Sequence replacements in a minibinder for a PadR-like regulator

The target was a transcriptional regulator of the PadR-like family from Paenibacillus.

Target sequence: MSLQIYILGLLHKGDYHPYDVKKRILQGTNNAVNVTDGNLYYNFEALLKKEFIQKSQIIQAENRPDKITYSITPKGREAFKEEIYKSFKNAKSIRTLLPVLPFLEYVDAKKLFFYVEDVLERLNKRAKEFEEKGLATEIDPVNPDYKMLIGEVVTESIKLEIQMFNKLLLVLKTRLSSPTL

Starting binder sequence: SDDDEDAFERIEELLEELDDLDEEFQDVAMDILNSPGDDPEKWAELAEIAQMMNDVKDRLEEVLKN

Here is the predicted structure of the unmutated complex.
């Protein structure tokens, strides 16, 4: 998920000045991820040119004139959803989806549920293939004993991903049962 | 695009690279399981991919420390 899509995700929560967005990124990553001012500014300009965001001015209670905040447009909301659906549809691991978790309420949870089920189907098929081949390899005496470990390591790695995607499925299922904003 | 200084963009690229290497690792692992006996060339290929994955993990850890 790109920085532009993450900015669009944050702008669902309210209208923000770019500095407010930078601060939220730092807080959300426990200060582990820093975004330079130059890169932040560049990405806001790119989003403006795409018409995914628009300038929004609010009357400031803090006596600061000309504080410019930005709001997400309907076009920006659609672009955000399309990218999130694409990310879930093409997911290979849970780790590339973790940044999306704060924004699940802004997309169709039923659509994400279907994509996660498809990922689980692919992972279960692959795990079964490794389990079956590992067993066939184990019984053939031409194979060295350490060869079985490779099959087992890969199988357990895939099973861990299956467990993580099942947990994500439960999160999505809860949102389908409680569709409040 | 400006992904030269951006930790956010670098993390995303490294995670995608790790996913691609993991898929390649699995493909070579299946080739090893499909080959009878011991194939040193395939094990060397697996070792190379594993080293590349470790290098990506080290770069990811370095980015996350900042």
């Amino acid at each position: 998920m790109s920085l532009q899509i993450y900015i669009l995700g944050l702008l669902h929560k309210g209208d923000y000045h770019p500095y407010d967005v930078k601060k939220r990124i730092l807080q959300g990553t426990n200060n582990a991820v820093n975004v330079t001012d130059g890169n932040l500014y560049y990405n806001f300009e790119a989003l403006l040119k795409k018409e995914f965001i628009q300038k929004s001015q609010i009357i400031q209670a803090e006596n600061r004139p000309d504080k410019i905040t930005y709001s997400i447009t309907p076009k920006g909301r659609e672009a955000f959803k399309e990218e999130i659906y694409k990310s879930f549809k093409n997911a290979k691991s849970i780790r590339t989806l973790l940044p999306v978790l704060p924004f699940l309420e802004y997309v169709d949870a039923k659509k994400l549920f279907f994509y996660v089920e498809d990922v689980l189907e692919r992972l279960n098929k692959r795990a079964k293939e490794f389990e079956e081949k590992g067993l066939a390899t184990e019984i053939d005496p031409v194979n060295p004993d350490y060869k079985m470990l490779i099959g087992e390591v890969v199988t357990e790695s895939i099973k861990l991903e299956i467990q993580m995607f099942n947990k994500l499925l439960l999160v999505l299922k809860t949102r389908l049962s409680s569709p409040t904003l | 695009s400006d992904d030269d200084e951006d930790a956010f963009e670098r993390i995303e690229e490294l995670l995608e690279e790790l996913d691609d290497l993991d898929e390649e690792f699995q493909d070579v692992a299946m080739d090893i399981l499909n080959s009878p006996g011991d194939d040193p060339e395939k094990w060397a290929e697996l070792a190379e991919i594993a080293q590349m994955m470790n290098d990506v993990k080290d770069r990811l850890e370095e980015v996350l420390k900042n």

All structures were computed, and the effect of each replacement was inferred from the predicted interface, not measured.

In step 1, E9D+L15Y+L60V outperformed the starting design in silico. The binder's shorter Asp9 kept its hydrogen bond to the backbone of target Leu3 and now also rested against that residue. Binder Tyr15 lay against target Arg95, as the leucine had, while binder position 60 stayed off the interface. A closer fit at position 9 or an aromatic ring beside the arginine may have helped, but neither was tested alone. This variant became the reference, the design on which later steps were built and judged.

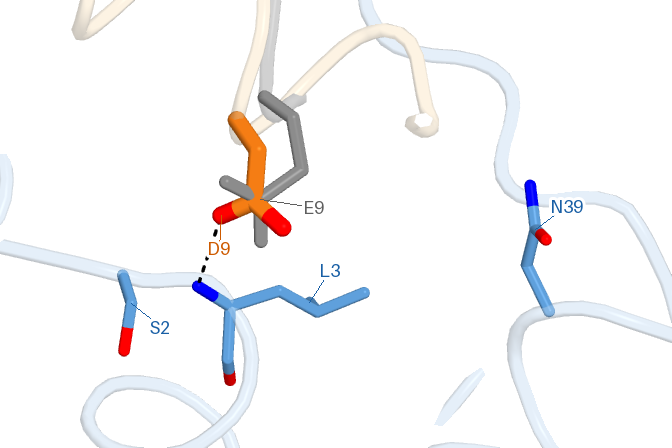
E9D beside target Ser2, Leu3 and Asn39, with the old side chain gray, the new one orange and target residues blue. Each close-up shows one of several predicted models, with close polar atoms joined by dashes; the text counts only contacts that most of the models share.

Step 2, F8L+Q26L+L33V, was predicted to bind far worse, and no reliable complex emerged. In the reference, binder Phe8 nestled among target Ser2, Leu3, Tyr6 and Val33, binder Gln26 hydrogen-bonded to target Arg126, and binder Leu33 covered target Phe130, Lys133 and Thr137. Shrinking two hydrophobic side chains while removing a polar one probably weakened both ends of the first helix's footprint.

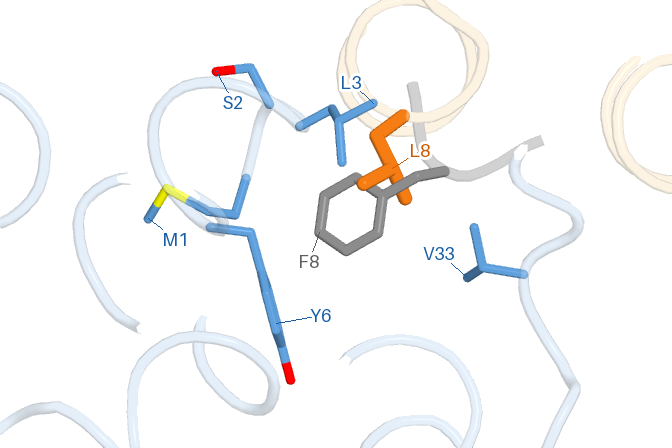
F8L among target Met1, Ser2, Leu3, Tyr6 and Val33.

For F8K+A29L+I32T in step 3, the predicted effect was strongly negative, and the binder's placement became uncertain. Lysine put a charge where binder Phe8 had met a largely nonpolar patch. Binder Ala29 had sat against target Phe130, and binder Ile32 against target Lys147 and Ile150, so crowding and lost hydrophobic surface were also possible causes.

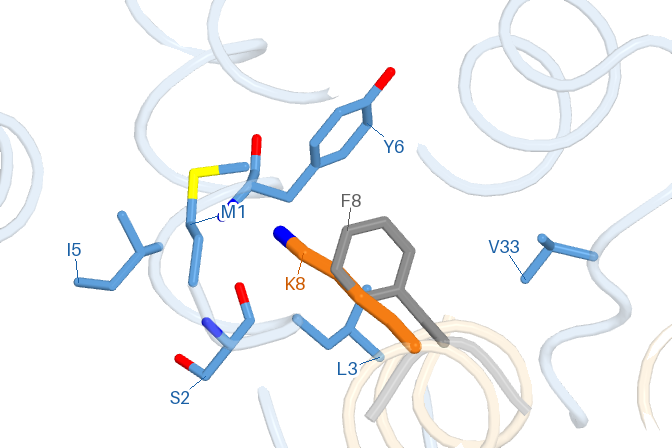
F8K, overlaid on the reference pose, near target Leu3, Ile5, Tyr6 and Val33.

Step 4 introduced E23Q+A29F+N34Q and gave a much poorer predicted binder, again without a dependable binding mode. It removed the charge with which binder Glu23 had paired with target Lys92 and lengthened binder Asn34, a hydrogen-bond partner of target Lys133. Phenylalanine at binder position 29, like leucine before it, may have been too bulky beside target Phe130.

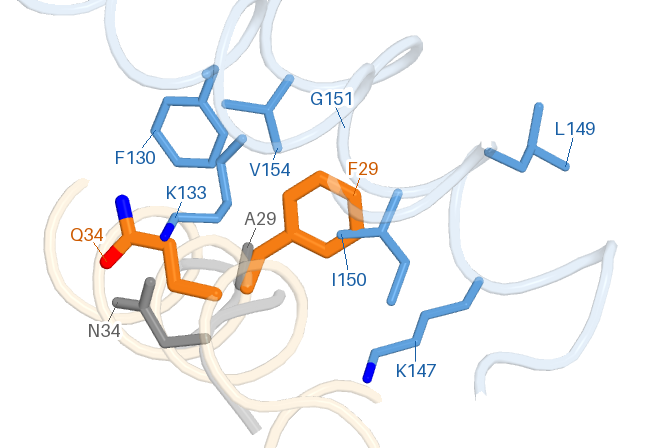
A29F+N34Q, overlaid on the reference pose, near target Phe130, Lys133, Ile150 and Val154.

In step 5, A7L+S35D+G37L underperformed greatly in silico. Binder Leu7 reached target Val33, and binder Asp35 retained the backbone hydrogen bond to target Lys147. However, the backbone bonds from binder Gly37 to target Asn143 and Lys147 disappeared, as did the one from binder Ile32 to that lysine. Glycine permits backbone angles that leucine disfavors, so the loop between the binder's helices probably needed it.

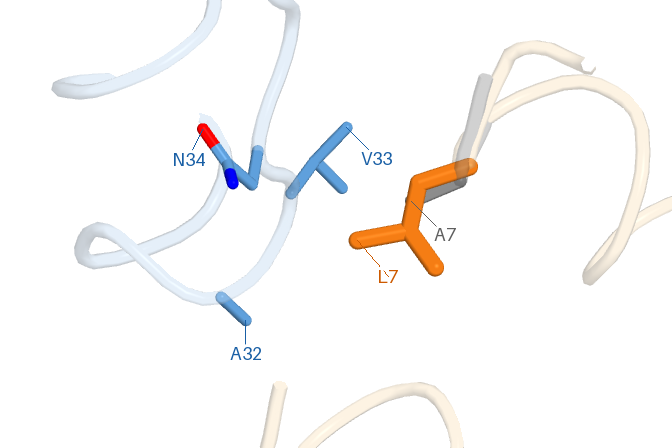
A7L beside target Ala32, Val33 and Asn34.

Step 6, S1W+D9I+P36L, had a negative predicted effect. Binder Trp1 found no lasting partner, and binder Ile9 gave up both the hydrogen bond and the packing with target Leu3. Isoleucine has no side-chain oxygen to accept that bond, a loss that plausibly outweighed the new contact between binder Leu36 and target Val142.

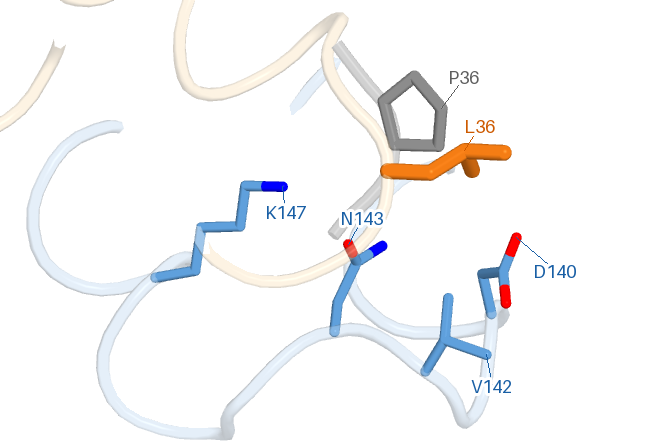
P36L near target Asp140, Val142, Asn143 and Lys147.

With F8D+Y15F+L46V, step 7 produced a far poorer predicted binder. Binder Phe15 still met target Arg95, but binder Asp8 only grazed target Val33, and the smaller binder Val46 scarcely reached target Ile150. Binder Asp9 also lost its hydrogen bond. Stripping nonpolar surface from two sites was the likely cost.

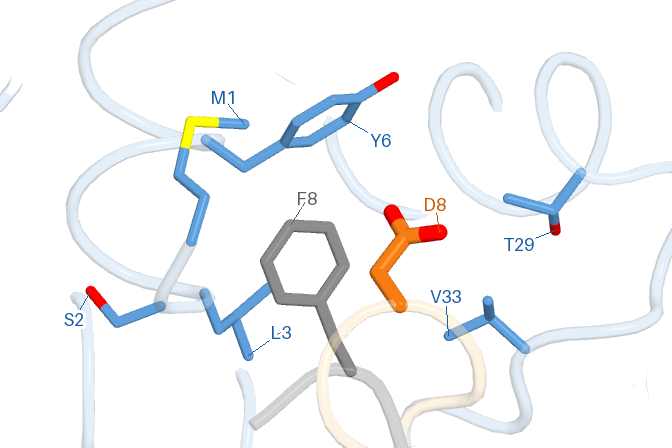
F8D with target Met1, Ser2, Leu3, Tyr6 and Val33.

The step 8 variant, F8S+D19Q+D38E, was predicted to bind much worse. Binder Ser8 kept only a faint contact with target Leu3. Binder Gln19 gained a hydrogen bond to target Thr96 but lacked the salt bridge to target Arg95, and binder Glu38 held target Tyr146 while leaving target Pro144. The missing ring at position 8 again seemed the main problem.

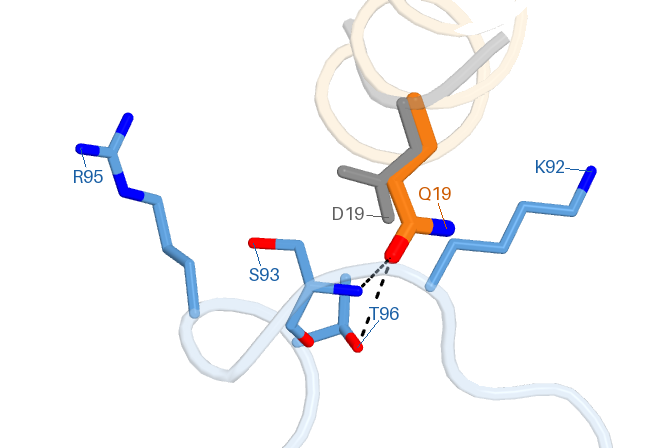
D19Q beside target Lys92, Ser93, Arg95 and Thr96.

In step 9, the predicted effect of D6S+D58A+L64K was positive, and this variant became the reference. Binder Ser6 stayed against target Asn39 but no longer met target Leu3. Binder Lys64 touched target Ala32 as the leucine had, and binder position 58 remained outside the interface. These contacts did not explain the gain. Each replacement made the very acidic binder less negative, which may have eased repulsion within it.

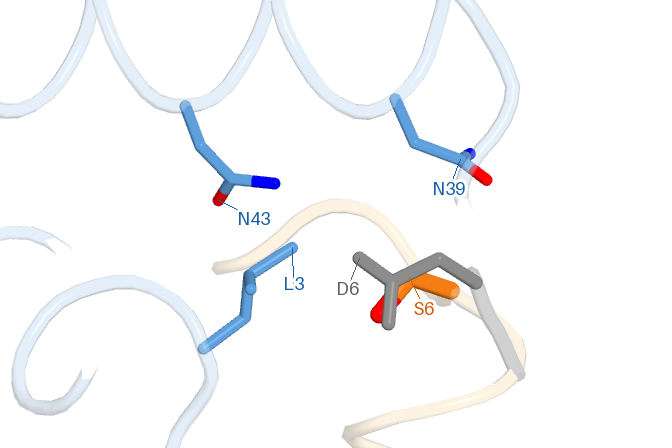
D6S near target Leu3, Asn39 and Asn43.

Step 10, E5V+D19E+I32V, left predicted binding about the same and was not carried forward. The longer binder Glu19 hydrogen-bonded to target Ser93 and Thr96 but released target Arg95, which paired with binder Glu12 instead, perhaps in compensation. Binder Val32 preserved the contacts with target Lys147 and added target Ile150, while binder position 5 remained peripheral.

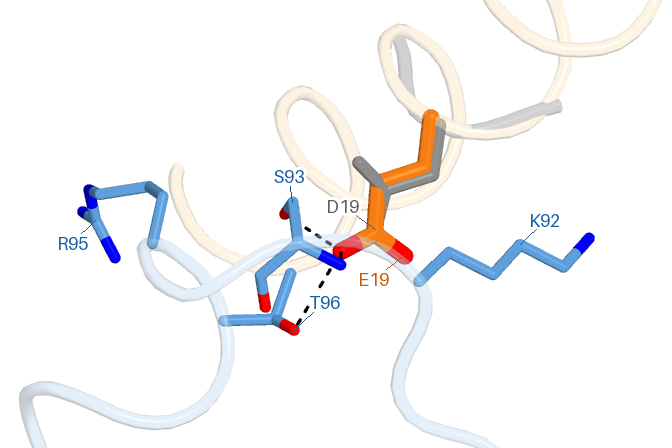
D19E beside target Lys92, Ser93, Arg95 and Thr96.

D2M+Y15F+L33E, in step 11, underperformed by a wide margin in silico. Binder Met2 did not engage the target, and binder Phe15 remained on target Arg95. Whereas binder Leu33 had fitted among target Phe130, Lys133, Thr137 and Ile150, glutamate made only glancing contacts and lost the backbone hydrogen bond to the threonine. A carboxylate was probably ill suited to this mostly hydrophobic site.

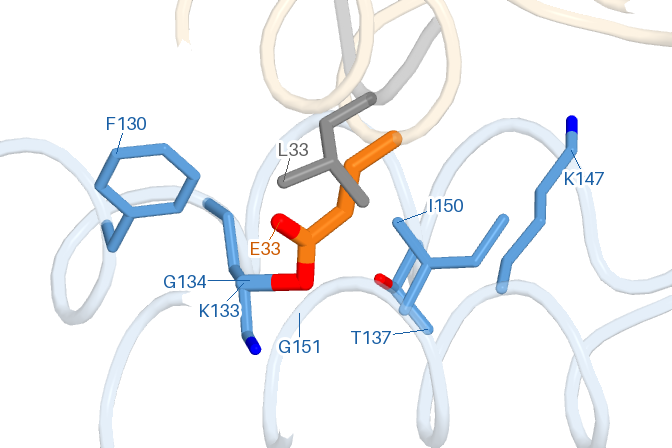
L33E among target Phe130, Lys133, Thr137, Lys147 and Ile150.

Step 12 combined D3K+A7L+D19Y and was predicted to bind worse. Binder Lys3 stayed clear of the target, and binder Leu7 leaned on target Asn34. Binder Tyr19 spread across target Lys92, Ser93, Arg95 and Thr96 without the aspartate's hydrogen bond or salt bridge, suggesting that bulk could not substitute for polar pairing on this basic patch.

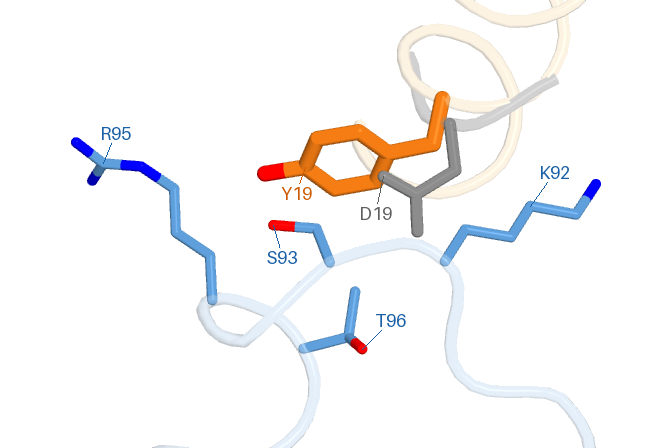
D19Y beside target Lys92, Ser93, Arg95 and Thr96.

In step 13, F8N+L33M+S35G had a large negative predicted effect. Of the former ring's partners, binder Asn8 retained only target Val33. Binder Met33 still met target Phe130 and Lys133 but lost target Thr137 and Ile150, while binder Gly35 kept its backbone bond to target Lys147. Poorer filling of both hydrophobic sites offered a likely explanation.

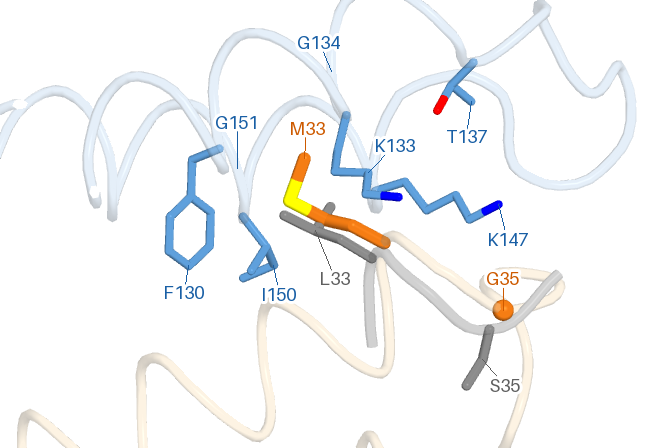
L33M+S35G near target Phe130, Lys133, Thr137, Lys147 and Gly151.

Step 14, E16Q+N34D+L46I, roughly matched the reference in silico and was not adopted. Binder Asp34 turned the hydrogen bond with target Lys133 into a salt bridge, binder Ile46 maintained contact with target Ile150, and binder Gln16 merely brushed target Thr96. These conservative replacements appeared to preserve the interface without adding much to it.

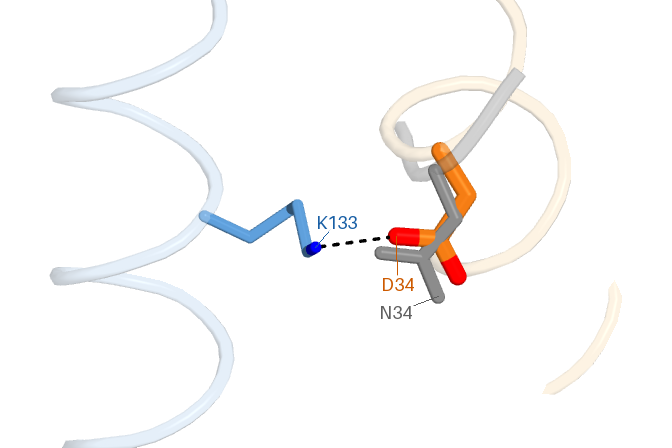
N34D beside target Lys133.

The predicted effect of E16H+N34D+D38N in step 15 was about neutral, so the reference stood. Binder His16 settled against target Thr96, and binder Asp34 again paired with target Lys133. Binder Asn38 touched target Pro144 and kept the hydrogen bond to target Tyr146, which evidently needed no charge. The added contacts brought no clear net benefit.

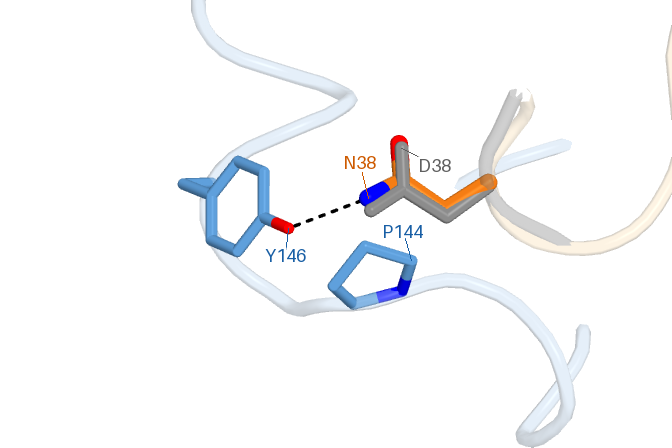
D38N beside target Pro144 and Tyr146.

Step 16 made F8D+Y15L+D19E, which was predicted to bind far worse. Binder Asp8 contacted only target Leu3, and binder Leu15 and Glu19 both lost hold of target Arg95. Because D19E had been tolerated in step 10 and Leu15 was present in the starting design, F8D was the most probable cause.

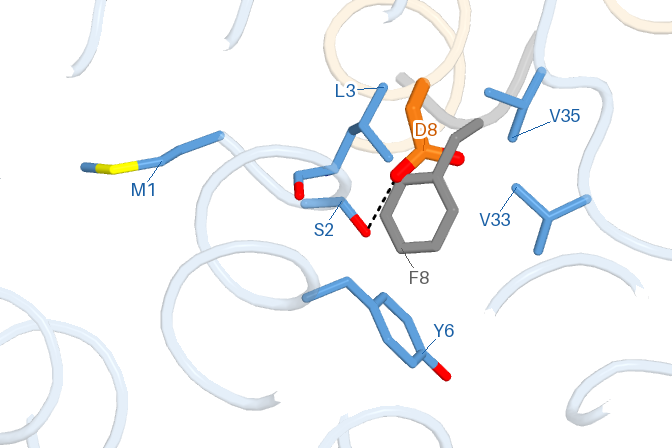
F8D near target Met1, Leu3, Tyr6, Val33 and Val35.

The best design overall came from step 9. It carried D6S+E9D+L15Y+D58A+L60V+L64K and was predicted to bind far better than the starting design.

Final binder sequence: SDDDESAFDRIEELYEELDDLDEEFQDVAMDILNSPGDDPEKWAELAEIAQMMNDVKARVEEVKKN

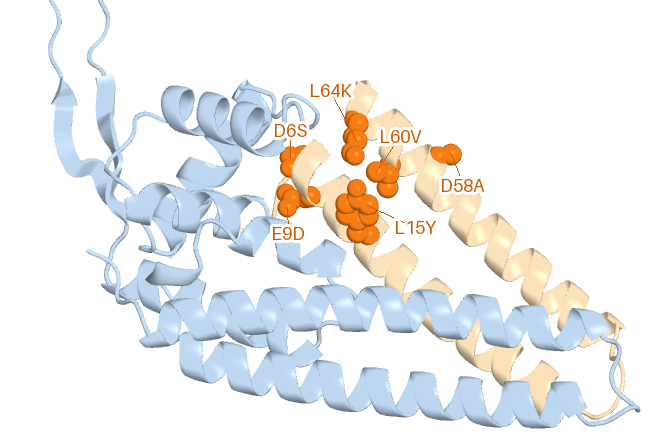
The final complex, with the target pale blue, the binder pale orange and side chains that differ from the start as orange spheres.

Since replacements always came in groups, the preferences of single positions remained inferences. The predictions favored two hydrophobic anchors on the binder's first helix: Phe8 against target Leu3, Tyr6 and Val33, and Leu33 against target Phe130, Thr137 and Ile150. The best design also used binder Asp9 to bond to the backbone of target Leu3, binder Tyr15 to cover target Arg95, and binder Asp19, Asp20 and Glu23 to meet the basic patch of target Lys92 and Arg95. Binder Gln26 and Asp27 engaged target Arg126, and binder Trp43 and Leu46 covered target Ile150. Small residues appeared to be preferred at binder Ala29 and Gly37, whereas modest replacements at binder positions 16, 32, 34 and 38 were tolerated. The predictions disfavored every variant that replaced binder Phe8 or Leu33, enlarged binder Ala29 or Gly37, or removed the acid at binder position 9, 19 or 23.